# Fitting a minibinder to the mixed surface of YchJ

This site on UPF0225 protein YchJ, from Methylophaga frappieri, mixes greasy side chains with charged groups and exposed backbone. A binder that covers it displaces water, and any polar group it buries needs a new partner. All structures and binding effects here are computed rather than measured, so they may be mistaken.

Target sequence: MATQLMRARYSAFTLGKIDFLLQTLHPDKRQPDDREHLETICATTTWLGLTILANTQQTDTASVEFVAFYDDSPLGQLHERSQFTYETGLWFYRDGLILPPVSLPRNAVCLCGSGLKFKRCHGR

Starting binder: QEAKEISDYINWRELRRKIKNRRSSRRSHEISRLIRKIKRLLFYFAFGIERNPEDEELLERYMRKLAKIFKSQ

The predicted pose of the binder on its target:
Amino acid sequence: MATQLMRARYSAFTLGKIDFLLQTLHPDKRQPDDREHLETICATTTWLGLTILANTQQTDTASVEFVAFYDDSPLGQLHERSQFTYETGLWFYRDGLILPPVSLPRNAVCLCGSGLKFKRCHGR
Amino acid sequence: QEAKEISDYINWRELRRKIKNRRSSRRSHEISRLIRKIKRLLFYFAFGIERNPEDEELLERYMRKLAKIFKSQ
């Protein structure tokens, strides 16, 4: 179920649903400037896709490792191993470890949907 | 605190439009690089385990630099 929350939060980032992002952040991790920071991220970032690389789940905790790509030059990546907790019937995002970018094949089709190879598009 | 005031001043919609145009100029290239640095810091603040005070100072510095660019237009 934590992976469902991860996917829902990714969708919220793509749609600018800041209230959802704030509500699903664990109360212990909330900061006064979270709304401003999330608004800025959504205003400056066009997301290109999400890939879940791994997940592990215990009774009330879960770890989800993912890569989210965004339209930047060079290609933007958010590679994170995220931690989630299940409390009172709801999953909450807590925080995560930001990891180095993953390697992408230069001759593969670019994630942006242009039809160009990565080396000729976001891999330049 | 100061970063919030600068953020309220910055027209993020206009900035996003300028980034999309991606004109090959020294000023446009500098803006893109600055935005990338700001986003990296914001990702650490939104998704990391702990905030670094030096990174908070860096964010304010980058935001102030970006605001100056908009004022000089």

Each variant changes the binder and is compared with the reference, the best design so far, beginning with this helical 73-residue minibinder.

## L42V/F47L/I49L

Q: What follows from L42V/F47L/I49L, in helix 2 and the next loop?

A: The predicted effect is strongly negative. In the reference, binder Leu42 rests on target His37, Thr40 and Ile41; binder Phe47 on target Phe13, Leu78, Glu80 and Tyr93; and binder Ile49 on target Asp95. The variant cannot be placed reliably. Smaller side chains at 42 and 47 may leave gaps.

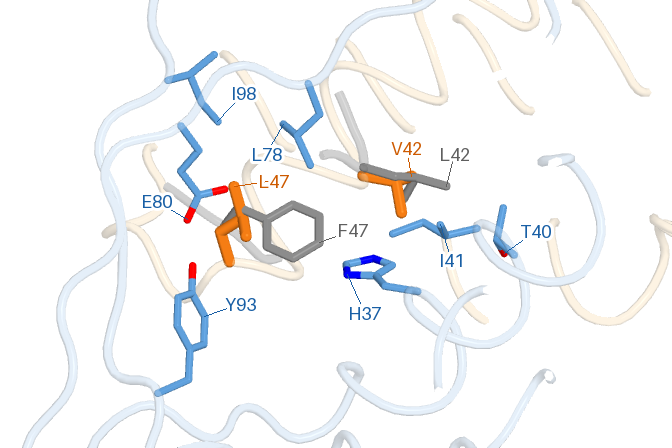
F47L/L42V near target His37, Ile41, Leu78 and Tyr93, with old side chains gray, new ones orange and target residues blue. The close-ups each come from a single predicted structure, whose polar contacts are dashed; only those that persist from model to model count as bonds in the text.

## L42R/F43Y/F45T

Q: How does helix 2 respond to L42R/F43Y/F45T?

A: This set is predicted to be very harmful. Beside Leu42, the binder's Phe43 normally meets target Ile41, Trp47 and Tyr70, and its Phe45 covers target His37. Added charge and hydroxyls may be costly to bury here, though no dependable complex emerges to show it.

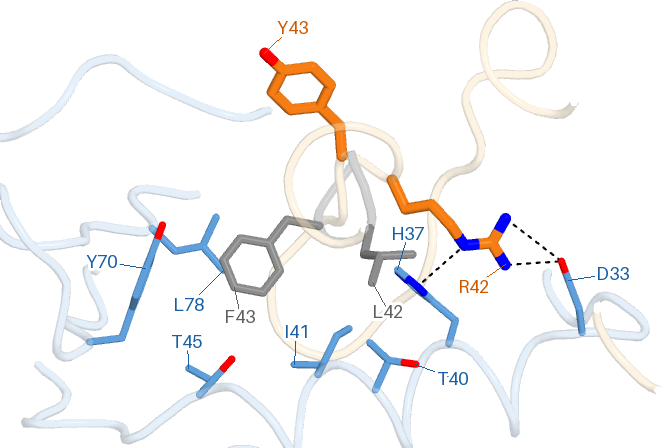
F43Y/L42R with target His37, Thr40, Ile41 and Tyr70.

## F43Y/Y44F/L59R

Q: What does F43Y/Y44F/L59R do in helices 2 and 3?

A: Its predicted effect is sharply negative, and the binding geometry becomes uncertain. Originally, binder Tyr44 lies against target Ile98, and binder Leu59 grazes target His37. F43Y recurs from the previous variant, which makes its hydroxyl a suspect, but it is never tested alone.

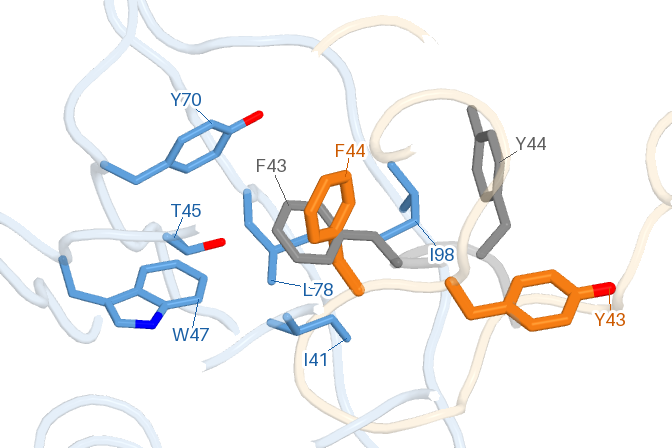
F43Y/Y44F with target Ile41, Trp47, Tyr70 and Ile98.

## A3V/W12E/R51E

Q: How does A3V/W12E/R51E fare, in helix 1 and the loop after helix 2?

A: It is predicted to be harmful, with no trustworthy placement. The reference's Ala3 skims target Glu36, its Trp12 covers target Thr40, Ala43 and Thr44, and its Arg51 forms salt bridges with target Asp33 and Asp34. Glutamate at 51 would plausibly turn that attraction into repulsion.

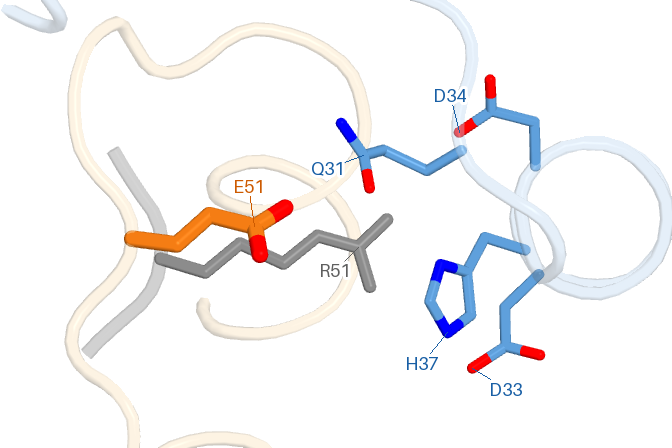
R51E with target Gln31, Asp33, Asp34 and His37.

## L42I/A46S

Q: What comes of L42I/A46S in helix 2?

A: The predicted effect is negative, and the new contacts are unresolved. Binder Ala46 only just reaches target Leu38, Ile41 and Tyr93. Serine may be too polar for those neighbors, while isoleucine's branch near the backbone could spoil the fit at 42.

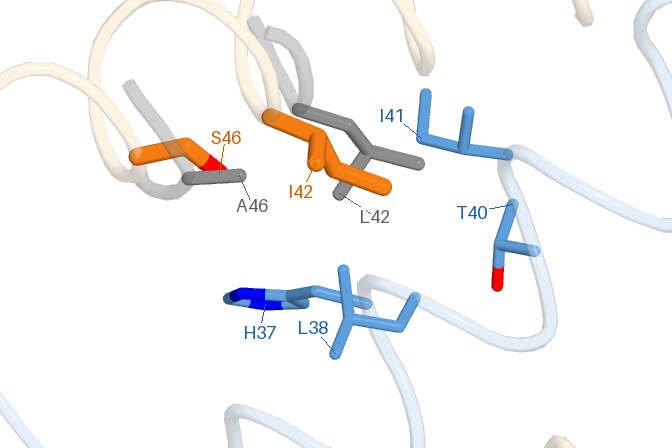
L42I/A46S with target His37, Leu38, Thr40 and Ile41.

## L15T

Q: Does L15T, in helix 1, matter?

A: It is predicted to be harmful, leaving the binder's position in doubt. Binder Leu15 has no persistent target contact, so contacts do not explain this. Threonine's lower preference for helices might contribute.

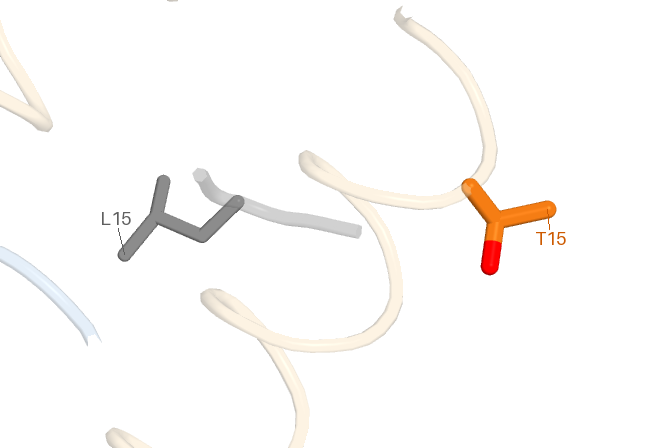
L15T, with the variant laid onto the earlier design's pose and no target residue close enough to draw.

## F45Y/R51M

Q: What about F45Y/R51M, in helix 2 and the following loop?

A: A large negative effect is predicted, without a reliable arrangement of the chains. Methionine cannot reproduce binder Arg51's salt bridges to target Asp33 and Asp34, and tyrosine adds a hydroxyl to the ring facing target His37. Either could be responsible.

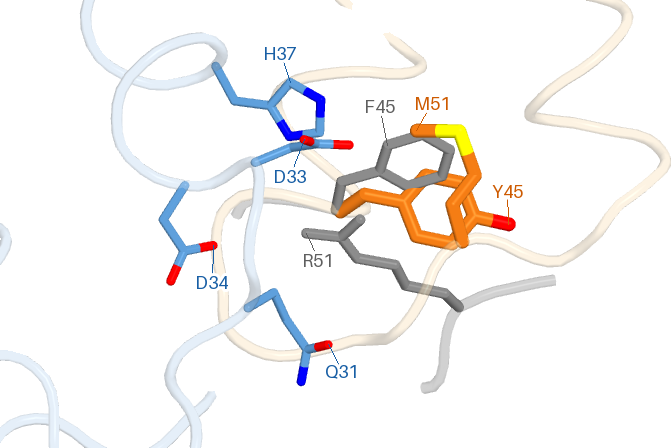
R51M/F45Y with target Gln31, Asp33, Asp34 and His37.

## D8K/L15T/A46V

Q: What happens with D8K/L15T/A46V, across helices 1 and 2?

A: The combination is predicted to be helpful and becomes the reference. Binder Val46 nestles against target Leu38 and Ile41, which alanine scarcely reached. Binder Lys4 gains a salt bridge to target Glu36, while binder Phe47 stops packing against target Tyr93.

Positions 8 and 15 make no lasting target contact, and L15T alone was unfavorable. Better hydrophobic filling by valine is therefore a plausible explanation, though D8K may contribute.

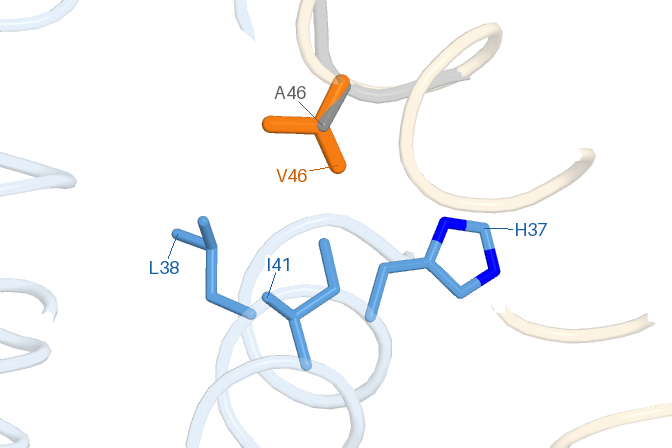
A46V with target His37, Leu38 and Ile41.

## K4Y/R36K/F47Y

Q: How does K4Y/R36K/F47Y, in helices 1 and 2, compare?

A: The predicted effect is negative. Binder Tyr4 still touches target Glu36 but lacks lysine's salt bridge. Binder Lys36 stays against target Asp72 and adds a hydrogen bond to target Ser73's backbone. Binder Tyr47 keeps phenylalanine's contacts. The cost may lie in the lost charge pair or in burying a hydroxyl.

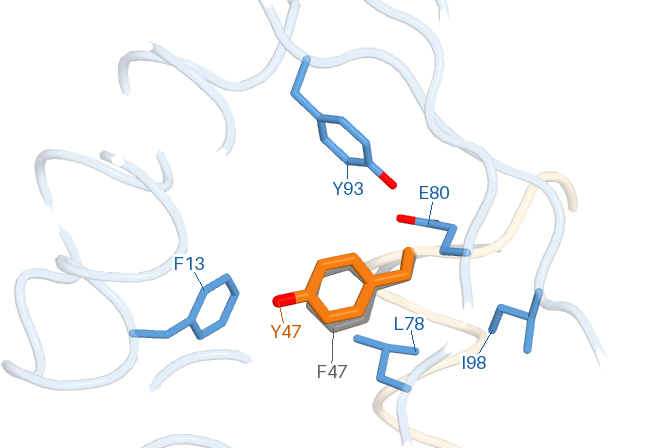
F47Y with target Phe13, Leu78, Glu80 and Tyr93.

## F43V/F47M

Q: What results from F43V/F47M in helix 2?

A: The pair is predicted to be very harmful, and no convincing pose remains. The binder loses the rings that met target Trp47 and Tyr70 from position 43, and target Phe13 and Leu78 from 47. Both replacements are hydrophobic, suggesting that size and shape also matter.

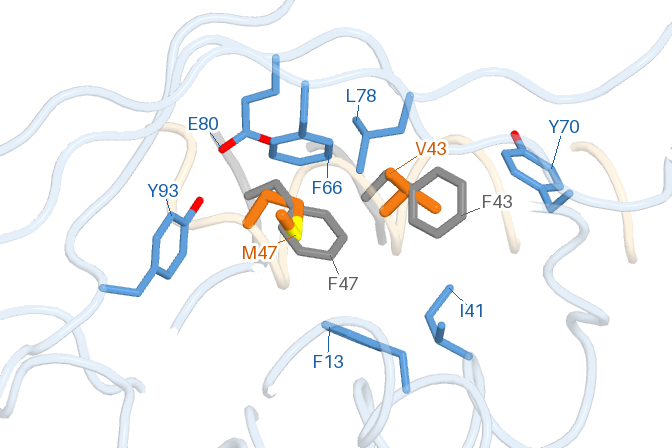
F47M/F43V with target Phe13, Ile41, Tyr70 and Leu78.

## G48E/I49K

Q: What does G48E/I49K do where helix 2 ends?

A: Its predicted effect is positive, and both changes carry forward. Where glycine made only glancing contact, binder Glu48 lies against target Leu97 and Ile98 and hydrogen-bonds to the latter's backbone.

Binder Lys49 gives up isoleucine's packing and backbone hydrogen bond with target Gly96. It still meets target Asp95, and now reaches target Leu25 and Lys29, bonds to that lysine's backbone and forms a salt bridge with target Asp34. Long chains with polar tips seem to suit this mixed surface, though neither change is isolated. Elsewhere, binder Arg36 pairs with target Asp72, and binder Lys4 loses its salt bridge.

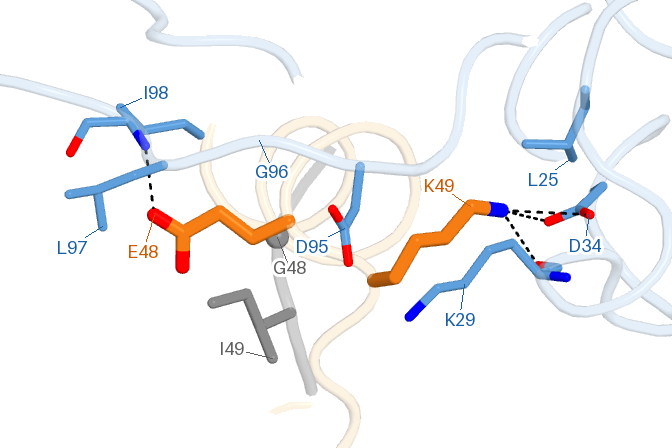
I49K/G48E with target Lys29, Asp34, Leu97 and Ile98, the old binder laid onto the new pose.

## A3V/I6V/S32R

Q: Does A3V/I6V/S32R, in helices 1 and 2, make a difference?

A: It is predicted to be harmless but no better, so the reference stands. Binder Ala3's faint touch on target Glu36 disappears, and none of the new residues holds a target contact. Added hydrogen bonds from binder Lys20 and Lys39 to target Thr46 and Thr45, respectively, bring no evident benefit.

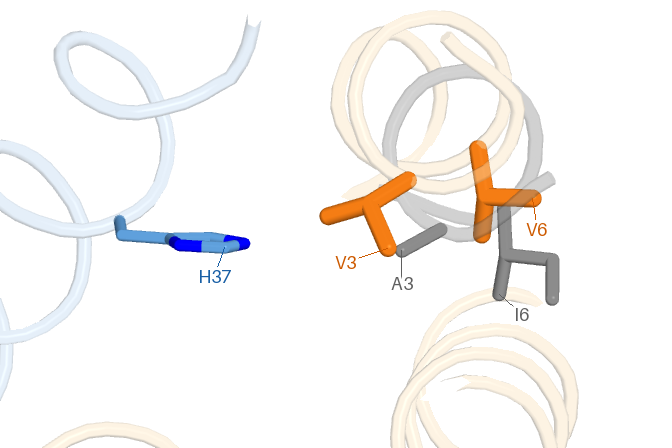
A3V/I6V with target His37.

## Y44N/F47G/L59G

Q: How do helices 2 and 3 respond to Y44N/F47G/L59G?

A: The predicted effect is severely negative, with no credible placement. The binder loses Tyr44's ring against target Ile98 and Phe47's against target Phe13, Leu78 and Glu80. The flexible glycines may also loosen both helices.

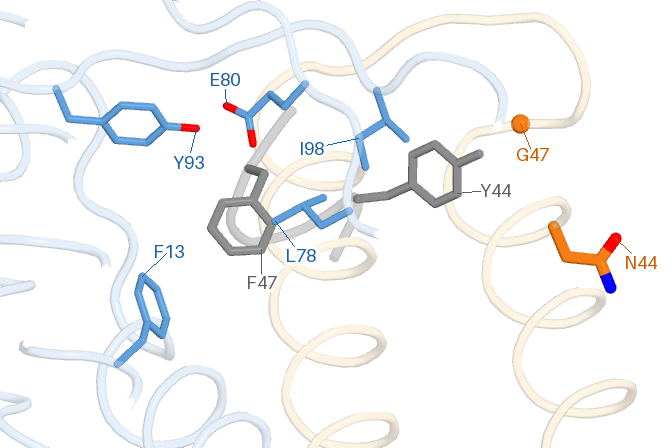
F47G/Y44N with target Phe13, Leu78 and Ile98, the variant laid onto the earlier design's pose.

## L42E/E48K

Q: What follows from L42E/E48K in helix 2?

A: This variant is predicted to be harmful. Binder Glu42 retains leucine's neighbors and adds a hydrogen bond to target His37, but a charge beside target Ile41 may be costly. Binder Lys48 still touches target Ile98, yet loses the bond to its backbone and the contact with target Leu97. Unlike glutamate, lysine's side chain cannot accept a hydrogen bond, which may explain that loss.

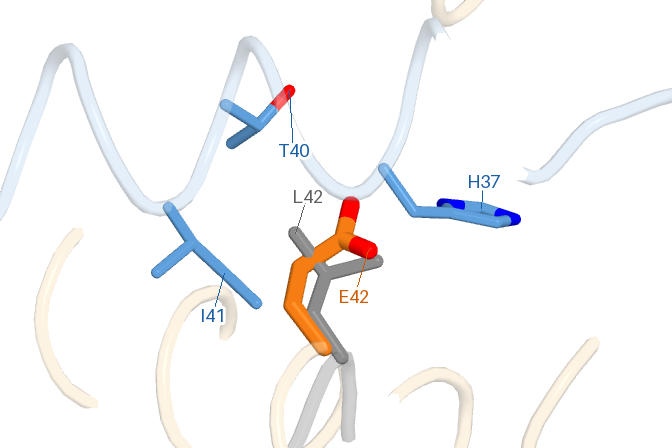
L42E with target His37, Thr40 and Ile41.

## I6V/Y9R

Q: What comes of I6V/Y9R in helix 1?

A: The predicted effect is neutral, and neither change is kept. Neither position engages the target steadily, before or after. Target Asp72 trades its salt bridge from binder Arg36 to binder Lys39, perhaps an even exchange, and binder Lys49 stops packing against target Lys29.

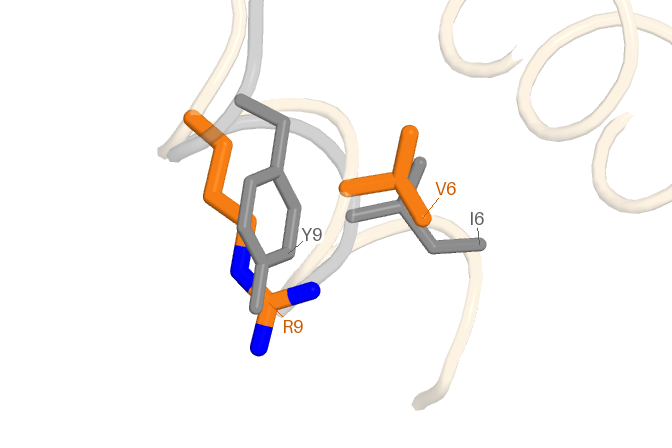
I6V/Y9R, with no target residue close enough to draw.

## I19K

Q: How does I19K fare in the loop after helix 1?

A: It is predicted to be helpful and joins the reference. Neither side chain has a stable target contact, but helix 1's contacts shift. Binder Glu2 gains a hydrogen bond to target His37 while approaching the like-charged target Glu36. Binder Lys4 leaves that glutamate, and binder Trp12 leaves target Thr40 and Thr44. These mixed, indirect shifts do not clearly explain the gain.

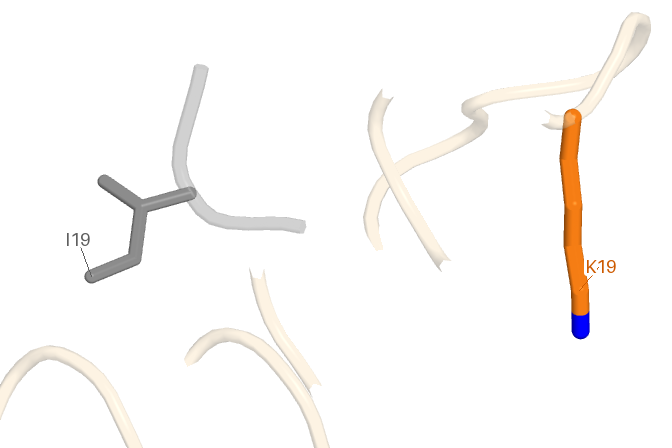
I19K, with the old binder laid onto the new pose and no target residue close enough to draw.

## The design carrying D8K/L15T/I19K/A46V/G48E/I49K

This is the best design overall, predicted to be far better than the start, with a confidently modelled interface.

Final binder: QEAKEISKYINWRETRRKKKNRRSSRRSHEISRLIRKIKRLLFYFVFEKERNPEDEELLERYMRKLAKIFKSQ

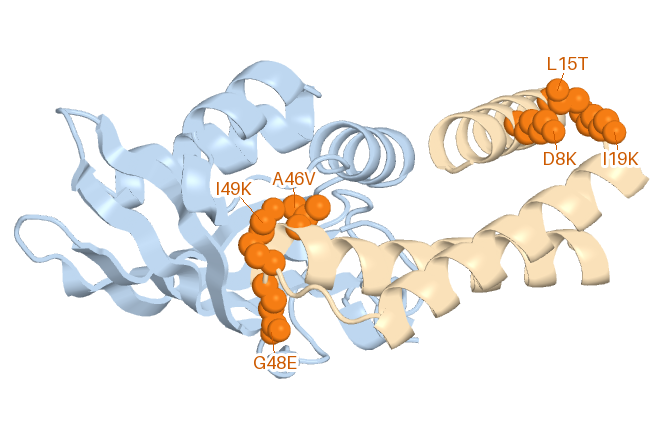
The final complex, with the target pale blue, the binder pale orange and side chains that differ from the start as orange spheres.

## What this target wants

The predictions favor a hydrophobic center on binder helix 2: Leu42 and Val46 around target Ile41, with phenylalanines at 43 against target Trp47 and Tyr70, at 45 against target His37, and at 47 against target Phe13 and Leu78. Binder Tyr44 covers target Ile98, and the backbone at 47 bonds to target Tyr93 and Gly96.

Around that center, they favor long side chains with polar partners: glutamate at 48 for target Ile98's backbone, lysine at 49 for target Asp34, and arginines at 51 and 36 for target Asp33 and Asp72, respectively.

They disfavor variants that shrink or hydroxylate the central phenylalanines, replace binder Leu42, put serine at 46 or remove the positive charge at 51. These lessons come from combined changes, so individual blame remains uncertain. Positions without steady contacts also deserve care, since single changes at binder 15 and 19 move predicted binding in opposite directions.